# A minibinder against a zinicin-like metallopeptidase

The target, a zinicin-like metallopeptidase from Sediminivirga luteola, or possibly one domain of it: MNDARRLRRDRRGRGLRGPLLDSVHPAARRRELVFERNYAGQLRALRRRHPELEAVRFGLQRVPVFPAGEDLPLGRVLPASEASPAHIVLFRRPIETRAQDSRELPEIIGEVLRQQVALLLGIDEDEV

The starting minibinder, 84 residues long: MSLLEEAIELRKFLEEALKNDPEMKEYREKVYYYKAILEYIQEGGGEDNSLGYAKNPEKRDKALRKMIEVLKRIKERREERLNQ

Backbone model:
């Protein structure tokens, strides 16, 4: 009998939430790590072109809070206030669903970042 | 049937029904966007808010009702097209 079946029998006493092969956690974690790496790379390139973005916080959420009906946001700009610096947030799950493969993902992330920065800075997306 | 189950079933139906319909591309994109949200909620999400708010079942249900409303409108639009 293969090792996978033996491990499952051993873990039934501990429940199905045994840590080794939770298929949801490992696959979901891998996708999250790939996204974060692409995001960091695109952000680094963007900050080299626009040093003023060092004062801007860049965040990541899995989904937007309470979808705005027919609005399909891939990111959001929160302008600077007295209490906090400007903040740009990307929404990972909608962006991932839009990408057809792993090569398209960094391109879409880059596009969304440029759109949000253009909104924040009040300039045309072509200038980002 | 829960709101989440209702939304997921409706989304799955439309994903398949709109799959090869070139004239409903815009609606198909909206269905795919909702897929991302619904899968996240199904996975036990809702803790990850852009503003840092904690999970809120009332707000979650409001979002689910809105998505169901939109998905039902898309289904109605498709049925209208099929009758033309």
């Amino acid at each position: 009998m293969n090792d996978a079946r033996r491990l499952r029998r051993d873990r039934r006493g501990r429940g199905l939430r045994g840590p080794l092969l939770d298929s949801v956690h490992p696959a979901a974690r891998r996708r999250e790590l790939v996204f974060e790496r692409n995001y960091a790379g695109q952000l680094r390139a963007l900050r080299r072109r626009h040093p003023e973005l060092e004062a801007v916080r860049f965040g990541l959420q899995r989904v937007p809070v309470f979808p705005a009906g027919e609005d399909l946001p891939l990111g959001r700009v929160l302008p600077a206030s007295e209490a906090s610096p400007a903040h740009i947030v990307l929404f990972r799950r909608p962006i991932e669903t839009r990408a057809q493969d792993s090569r398209e993902l960094p391109e879409i992330i880059g596009e969304v970042l440029r759109q949000q920065v253009a909104l924040l800075l009040g300039i045309d997306e072509d200038e980002v | 049937m829960s709101l989440l189950e209702e939304a997921i079933e409706l989304r799955k139906f439309l994903e398949e029904a709109l799959k090869n319909d070139p004239e409903m591309k815009e609606y198909r994109e909206k269905v795919y966007y909702y897929k991302a949200i619904l899968e996240y909620i199904q996975e036990g999400g809702g803790e990850d808010n852009s503003l840092g708010y904690a999970k809120n079942p009332e707000k979650r249900d409001k979002a689910l009702r809105k998505m169901i409303e939109v998905l039902k409108r898309i289904k109605e639009r498709r049925e209208e097209r099929l009758n033309q």

The target site comprises a mostly loop stretch from Gln61 to Leu74 and a helical patch bearing Arg93, Pro94 and Thr97. The binder's second helix spans both, while the following loop and third helix meet the first stretch.

All structures and binding effects described here are computed predictions, not measurements. Each variant is made from the running best and compared with it, and its swaps are carried forward only where stated.

## The rim near target Gly69 and Thr97

What does p.Lys66Asn do to the third helix, where binder Lys66 rests against target Gly69? The swap is expected to hurt. Asn66 only grazes Gly69, the binder shifts, and its Tyr34 loses a hydrogen bond to that glycine's backbone. Asparagine may be too short to maintain the packing.

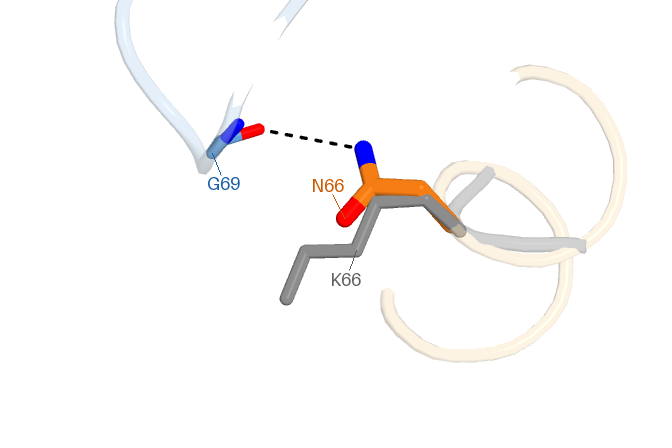
The p.Lys66Asn swap beside target Gly69, with the old binder overlaid on the new pose, the old side chain gray, the new one orange and the target blue. Only one of the repeated predictions is pictured each time, with dashes for its possible hydrogen bonds; some don't hold up in repeat predictions, and the text doesn't count them.

Binder Tyr32, in the second helix, just brushes target Thr97, so how does p.Tyr32Thr fare? It outperforms the starting design in silico and becomes the running best. Thr32 touches Thr97 just as lightly, while the binder moves and its Tyr34 loses the hydrogen bond to target Gly69. These contacts do not explain the gain.

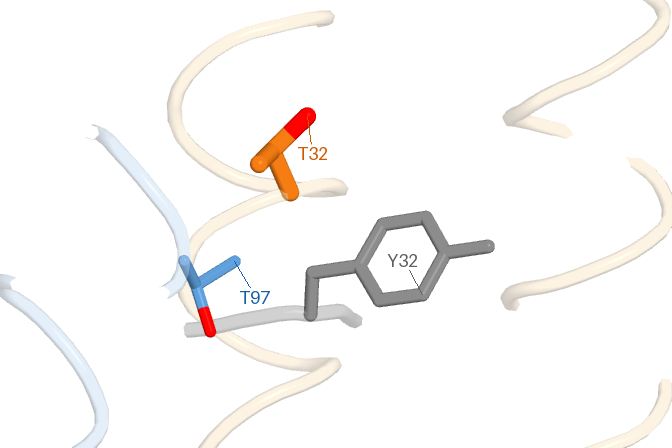
The p.Tyr32Thr swap beside target Thr97.

## The surface around target Pro94

Binder Tyr33 lies against target Leu72, Pro73, Leu74 and Pro94, and hydrogen-bonds to the Pro73 backbone. What follows from p.Tyr33Phe? It is predicted to be neutral, so tyrosine stays. Phe33 loses the bond but keeps the packing and adds target Pro64, while a shift brings binder Leu51 against target Val63 and Pro64. Either the hydroxyl matters little or the added packing offsets its loss.

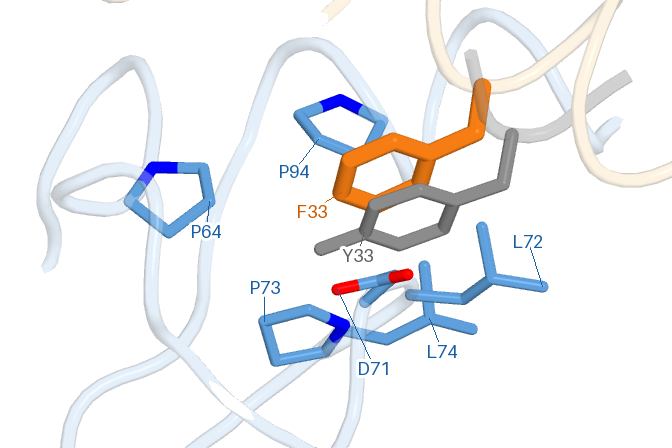
The p.Tyr33Phe swap among target Pro64, Leu72, Pro73, Leu74 and Pro94.

How does p.Ala36Leu play out, given that binder Ala36 sits against target Arg93 and Pro94? The modelled interaction gets weaker. Leu36 additionally reaches target Thr97, but the pose changes and binder Glu39 and Glu43 lose their salt bridges to Arg93, with Glu43 turning to target Arg62. The larger side chain probably pushes the helix out of position.

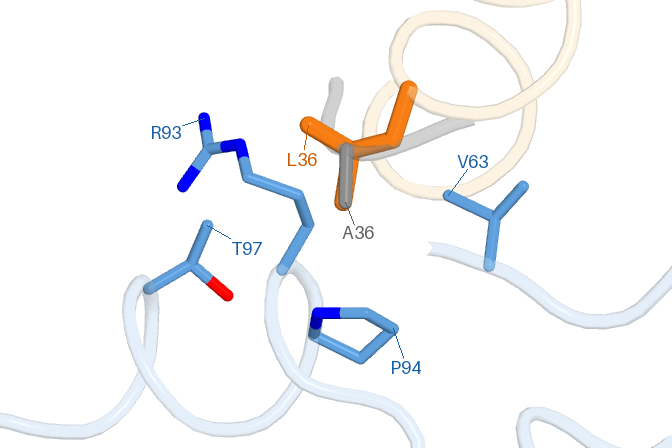
The p.Ala36Leu swap with target Val63, Arg93, Pro94 and Thr97.

What about p.Tyr33Phe + p.Ala36Glu, which alters both of these binder contacts with target Pro94? The predicted effect is strongly negative. No reliable binding arrangement emerges, so new contacts cannot be assigned. Since Phe33 alone is neutral, the likely problem is a long, charged side chain in alanine's small space, though Glu36 is not tested separately.

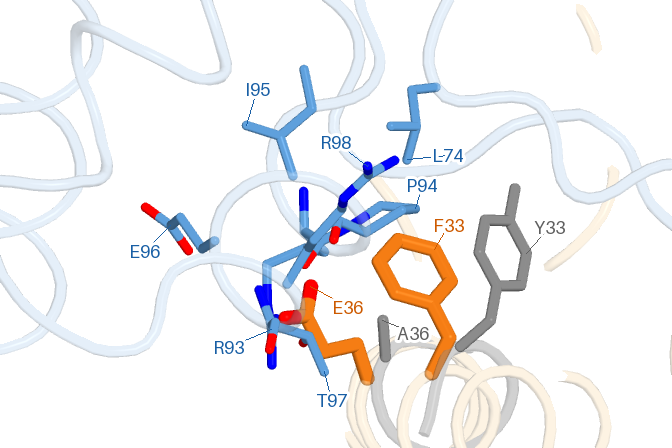
The p.Tyr33Phe + p.Ala36Glu variant overlaid on the earlier pose, with target Leu74 and Arg93 through Arg98.

## Along the target stretch from Gln61 to Leu72

In the binder's loop, Asn49 makes glancing contact with target Gln61. What comes of p.Asn49Phe? The variant underperforms badly in silico. Phe49 finds no lasting partner, although the binder shifts and its Leu51 meets target Val63. The swap may leave a hydrophobic ring exposed or disturb the loop's shape.

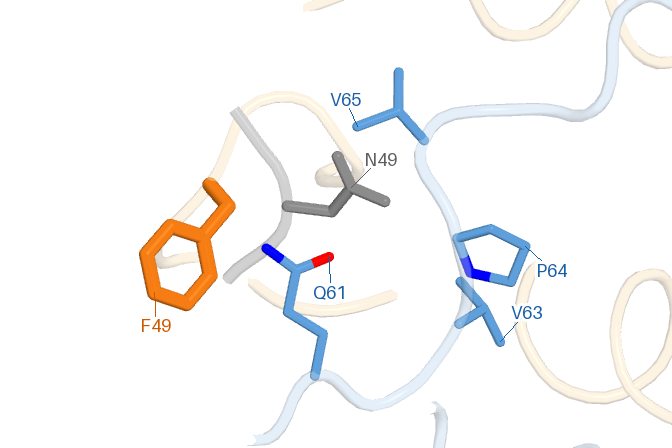
The p.Asn49Phe swap with target Gln61, Val63, Pro64 and Val65.

In the running best, binder Tyr34 skims target Leu72 and binder Asp48 has no stable partner. How does p.Tyr34Phe + p.Asp48Ala compare? The pair is predicted to be deleterious. Phe34 settles against target Phe66 in an altered pose, and Ala48 remains unengaged. The new packing does not account for the loss, and neither swap can be blamed individually.

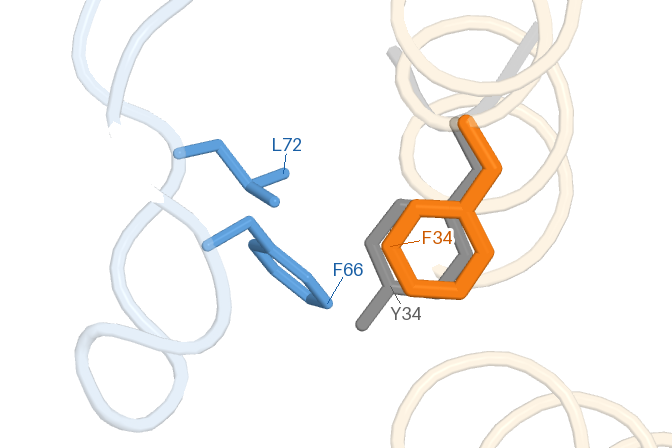
The p.Tyr34Phe swap with target Phe66 and Leu72.

What happens when p.Tyr40Phe removes the hydroxyl from a binder ring lying against target Arg62 and Val63? The modelled interaction gets stronger, and Phe40 joins the running best. The ring keeps both partners. Plausibly, valine and the hydrocarbon part of arginine suit a nonpolar ring, whereas a hydroxyl must shed water for little return.

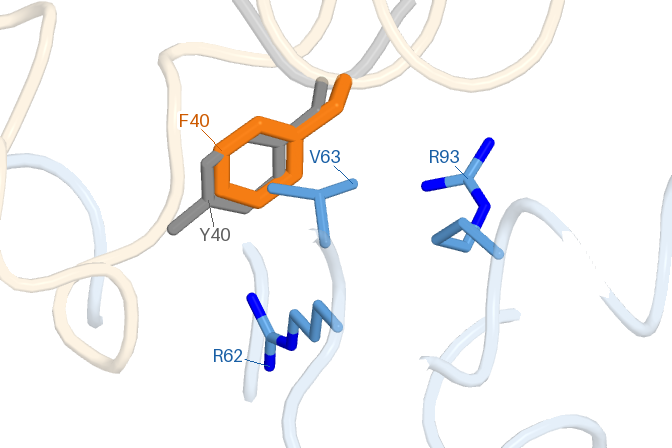
The p.Tyr40Phe swap with target Arg62, Val63 and Arg93.

Binder Tyr27 has no persistent target contact, and binder Leu51 only brushes target Val65. What is the effect of p.Tyr27Glu + p.Leu51Glu? The pair is expected to help, and both swaps are carried forward. Neither glutamate holds onto the target. Instead, binder Lys62, Ala63 and Lys66 gain packing against target Phe66, Pro67 and Gly69, respectively. Meanwhile, binder Tyr34 and Tyr53 lose contacts with target Phe66, and binder Lys66 leaves target Pro67. The benefit appears indirect and cannot be assigned to either swap.

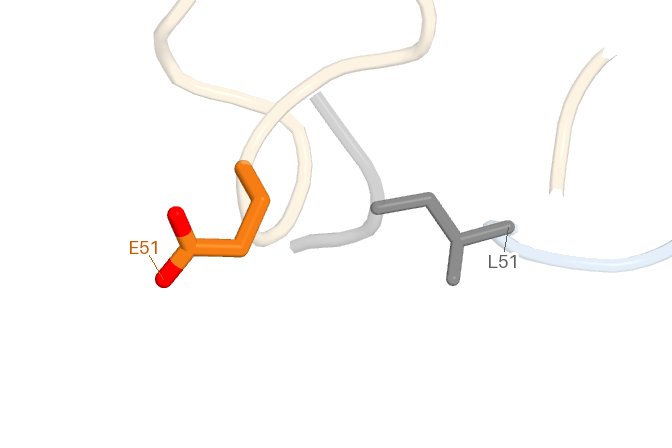
The p.Leu51Glu swap, with the old binder overlaid on the new pose and no target residue near enough to draw.

## The target helix at Arg93 and Thr97

Binder Lys35 leans on target Thr97, so where does p.Lys35Ile lead? Its predicted effect is negative. Ile35 loses that contact, the binder moves, and its Glu43 trades target Arg93 for Arg62. Some third-helix packing also goes, although binder Tyr53 gains contacts with target Phe66. Branched isoleucine probably lacks lysine's flexible reach.

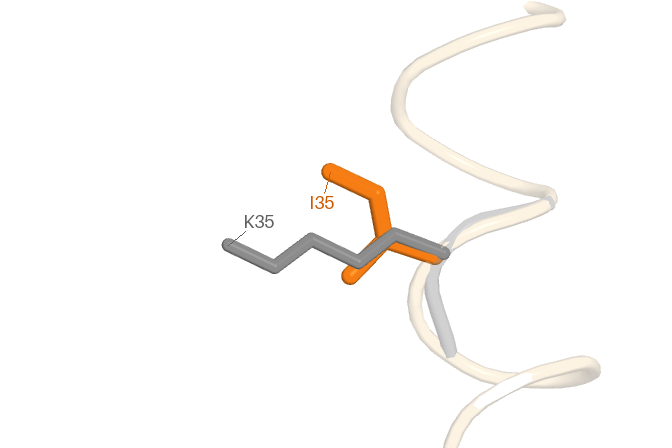
The p.Lys35Ile swap, with the old binder overlaid on the new pose and no target residue within drawing range.

How does p.Glu43Gln fare, where binder Glu43 forms a salt bridge with target Arg93? It is expected to hurt greatly. Gln43 loses the bridge and merely grazes target Asp22, while the third helix gives up some packing around target Phe66 and Pro67. Because glutamine is close to glutamate in size, the missing charge is the likely cause.

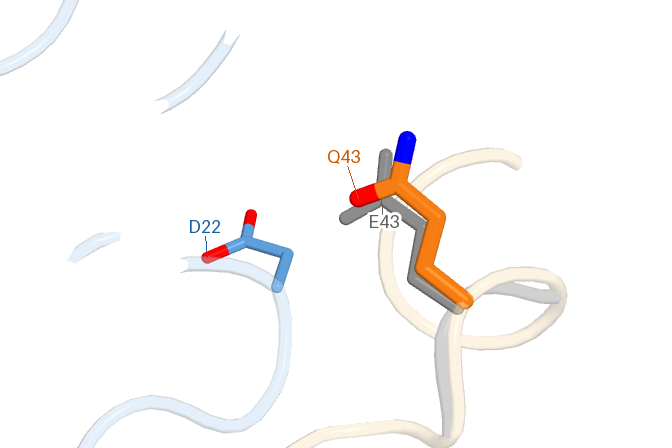
The p.Glu43Gln swap near target Asp22, with the old binder overlaid on the new pose.

## The target loop from Gly69 to Leu74

Binder Tyr34 now touches target Gly69 only lightly. What does p.Tyr34His bring? The modelled interaction gets much weaker. His34 packs against target Leu72 and several contacts appear elsewhere, but binder Ile37 comes away from target Pro64. That loss may contribute, though the contacts do not explain so large a drop.

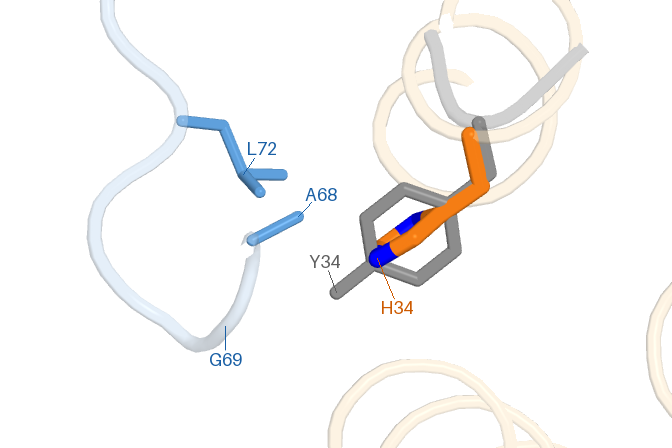
The p.Tyr34His swap near target Ala68, Gly69 and Leu72, with the old binder overlaid on the new pose.

What results from p.Lys30Phe, when binder Lys30 forms a salt bridge with target Glu70 and lies along Leu72? The swap is predicted to be strongly deleterious. Phe30 touches both residues but cannot pair with the glutamate's charge, and binder Lys35 leaves target Thr97. Lysine seems suited here because it offers both a nonpolar stem and a positive tip.

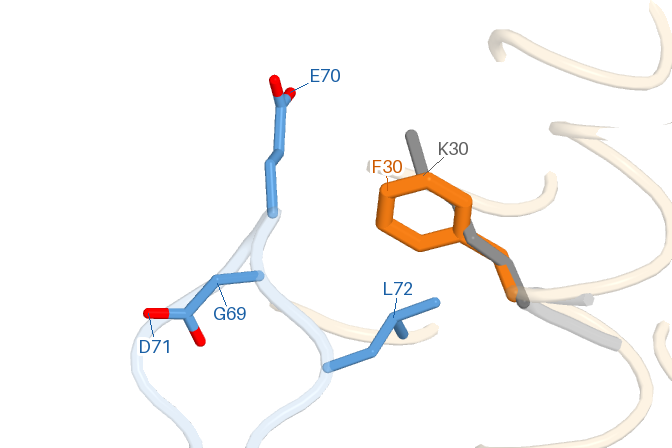
The p.Lys30Phe swap with target Gly69, Glu70, Asp71 and Leu72.

And p.Tyr33Gln, which replaces the binder ring nestled among target Leu72, Pro73, Leu74 and Pro94? It underperforms by a wide margin in silico. In a shifted pose, Gln33 keeps only Leu72, packing against it and hydrogen-bonding to its backbone. Set beside the neutral phenylalanine swap, this suggests that broad aromatic packing matters more here than a backbone hydrogen bond.

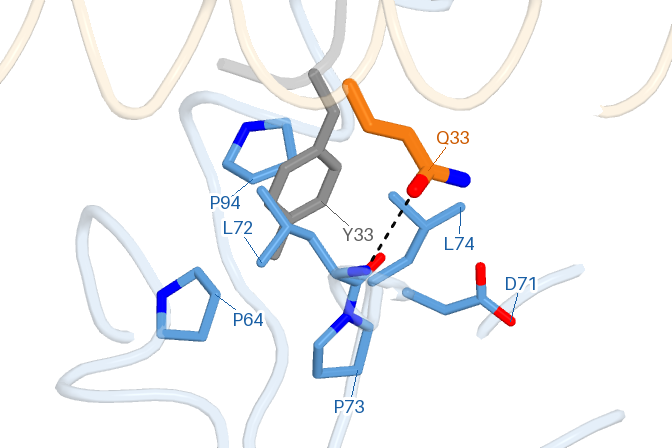
The p.Tyr33Gln swap among target Pro64, Leu72, Pro73, Leu74 and Pro94.

## Target Arg62 to Pro67 and neighboring Arg93

Binder Asp48, in the loop, now grazes target Arg62. How does p.Asp48Trp turn out? The predicted effect is sharply negative. Trp48 finds no stable contact, and as the binder shifts, its Lys35, Ile37 and Glu43 lose target Thr97, Pro64 and Arg93, respectively. The bulky ring may reshape the loop and unsettle the adjoining helix.

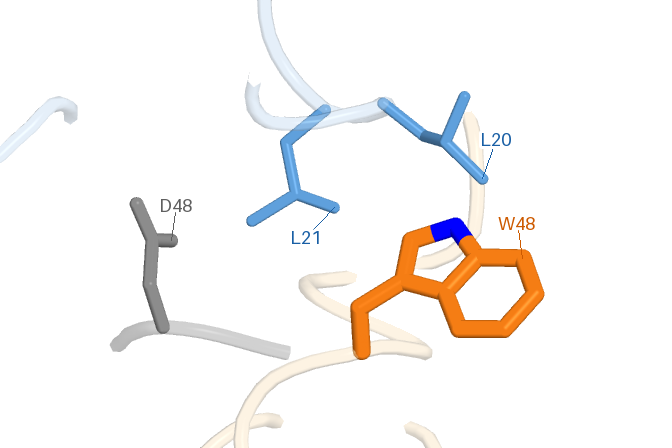
The p.Asp48Trp swap near target Leu20 and Leu21, with the old binder overlaid on the new pose.

What does p.Ile37Val + p.Ala54Gln do, given that binder Ile37 covers target Val63 and Pro64 while binder Ala54 has no regular partner? The pair is expected to hurt substantially. Val37 scarcely reaches Val63, and Gln54 stays unengaged. Shortening the hydrophobic side chain plausibly loosens the fit, but the loop swap could also contribute.

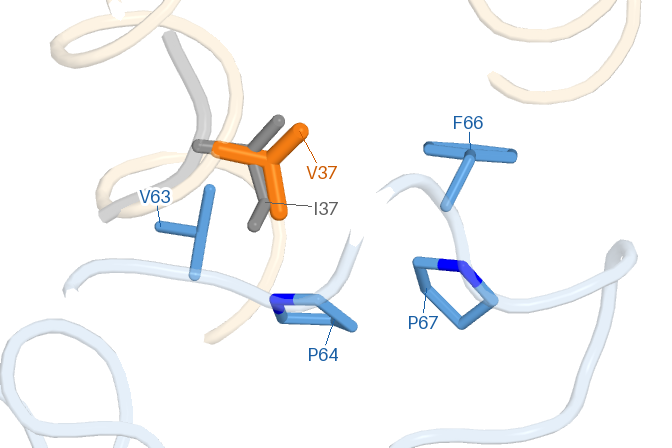
The p.Ile37Val swap with target Val63, Pro64, Phe66 and Pro67.

What if p.Glu43Thr puts a short polar residue in place of the binder glutamate paired with target Arg93? The modelled interaction becomes far weaker. Thr43 makes no lasting target contact, and some third-helix packing is lost. As with glutamine, the result points to a need for negative charge within reach of Arg93.

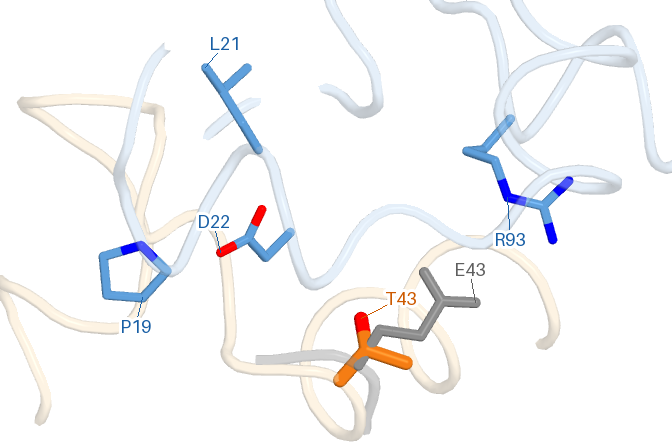
The p.Glu43Thr swap with target Pro19, Leu21, Asp22 and Arg93.

Binder Tyr53 hydrogen-bonds to the backbone of target Pro64 and Val65, and binder Ala63 rests on target Phe66 and Pro67. How does p.Tyr53Met + p.Ala63Val compare? It is predicted to be neutral and is not retained. Met53 exchanges those bonds for packing against Pro67, the new valine keeps alanine's partners, and binder Ile37 loses target Pro64. Gains and losses may cancel, but the separate effects are unknown.

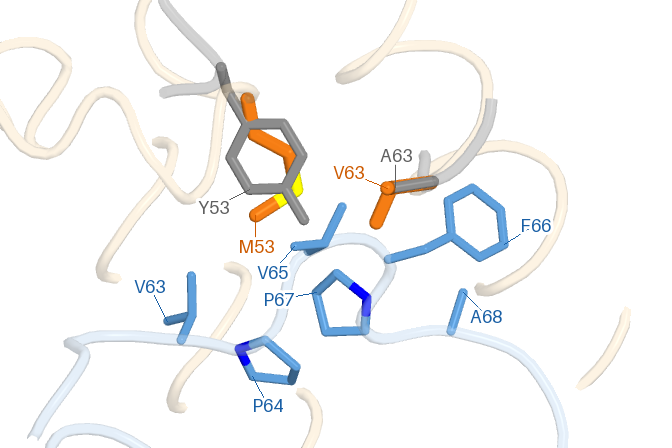
The p.Tyr53Met + p.Ala63Val swaps along target Val63 through Ala68.

What happens with p.Phe40Glu, where the binder's ring lies against target Arg62 and Val63? The variant underperforms severely in silico. Glu40 keeps both neighbors and forms a salt bridge with target Arg93, but the binder shifts, its Glu43 loses that arginine, and its Tyr33 loses target Leu74. The new bridge seems to displace an existing one while sacrificing a useful nonpolar surface.

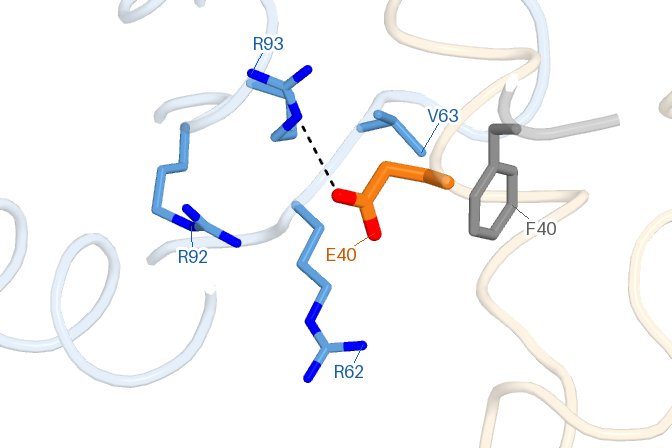
The p.Phe40Glu swap near target Arg62, Val63, Arg92 and Arg93, with the old binder overlaid on the new pose.

## The whole interface

The overall best design carries p.Tyr27Glu + p.Tyr32Thr + p.Tyr40Phe + p.Leu51Glu. It far outperforms the starting design in silico, and its interface is predicted with confidence.

Its sequence: MSLLEEAIELRKFLEEALKNDPEMKEEREKVTYYKAILEFIQEGGGEDNSEGYAKNPEKRDKALRKMIEVLKRIKERREERLNQ

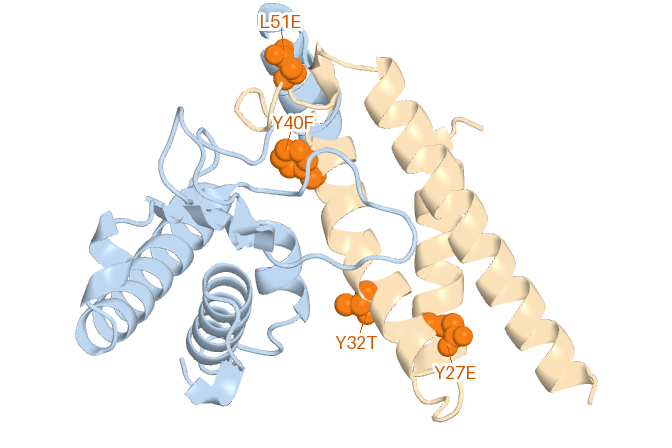
The final complex, with the target pale blue, the binder pale orange and side chains that differ from the start shown as orange spheres.

The predictions favor a second helix with a closely fitted nonpolar center. That means an aromatic ring at binder position 33 against target Leu72 to Leu74 and Pro94, a small alanine at 36, and phenylalanine at 40 against target Arg62 and Val63. Isoleucine at binder position 37 probably matters too.

Complementary charges flank this center. Binder Lys30 and Arg73 pair with target Glu70, and binder Glu39 and Glu43 with target Arg93, with direct support from swaps at 30 and 43. At the binder's rim, the predictions favor Thr32, Tyr34, Lys35 and Lys66, plus Glu27 and Glu51 taken together.

They argue against bulk at binder position 36, an acid at 40, removal of the charge at 30 or 43, and large aromatics at loop positions 48 and 49. Extra contacts alone are a poor guide, especially when they come at the expense of the salt bridge between binder Glu43 and target Arg93.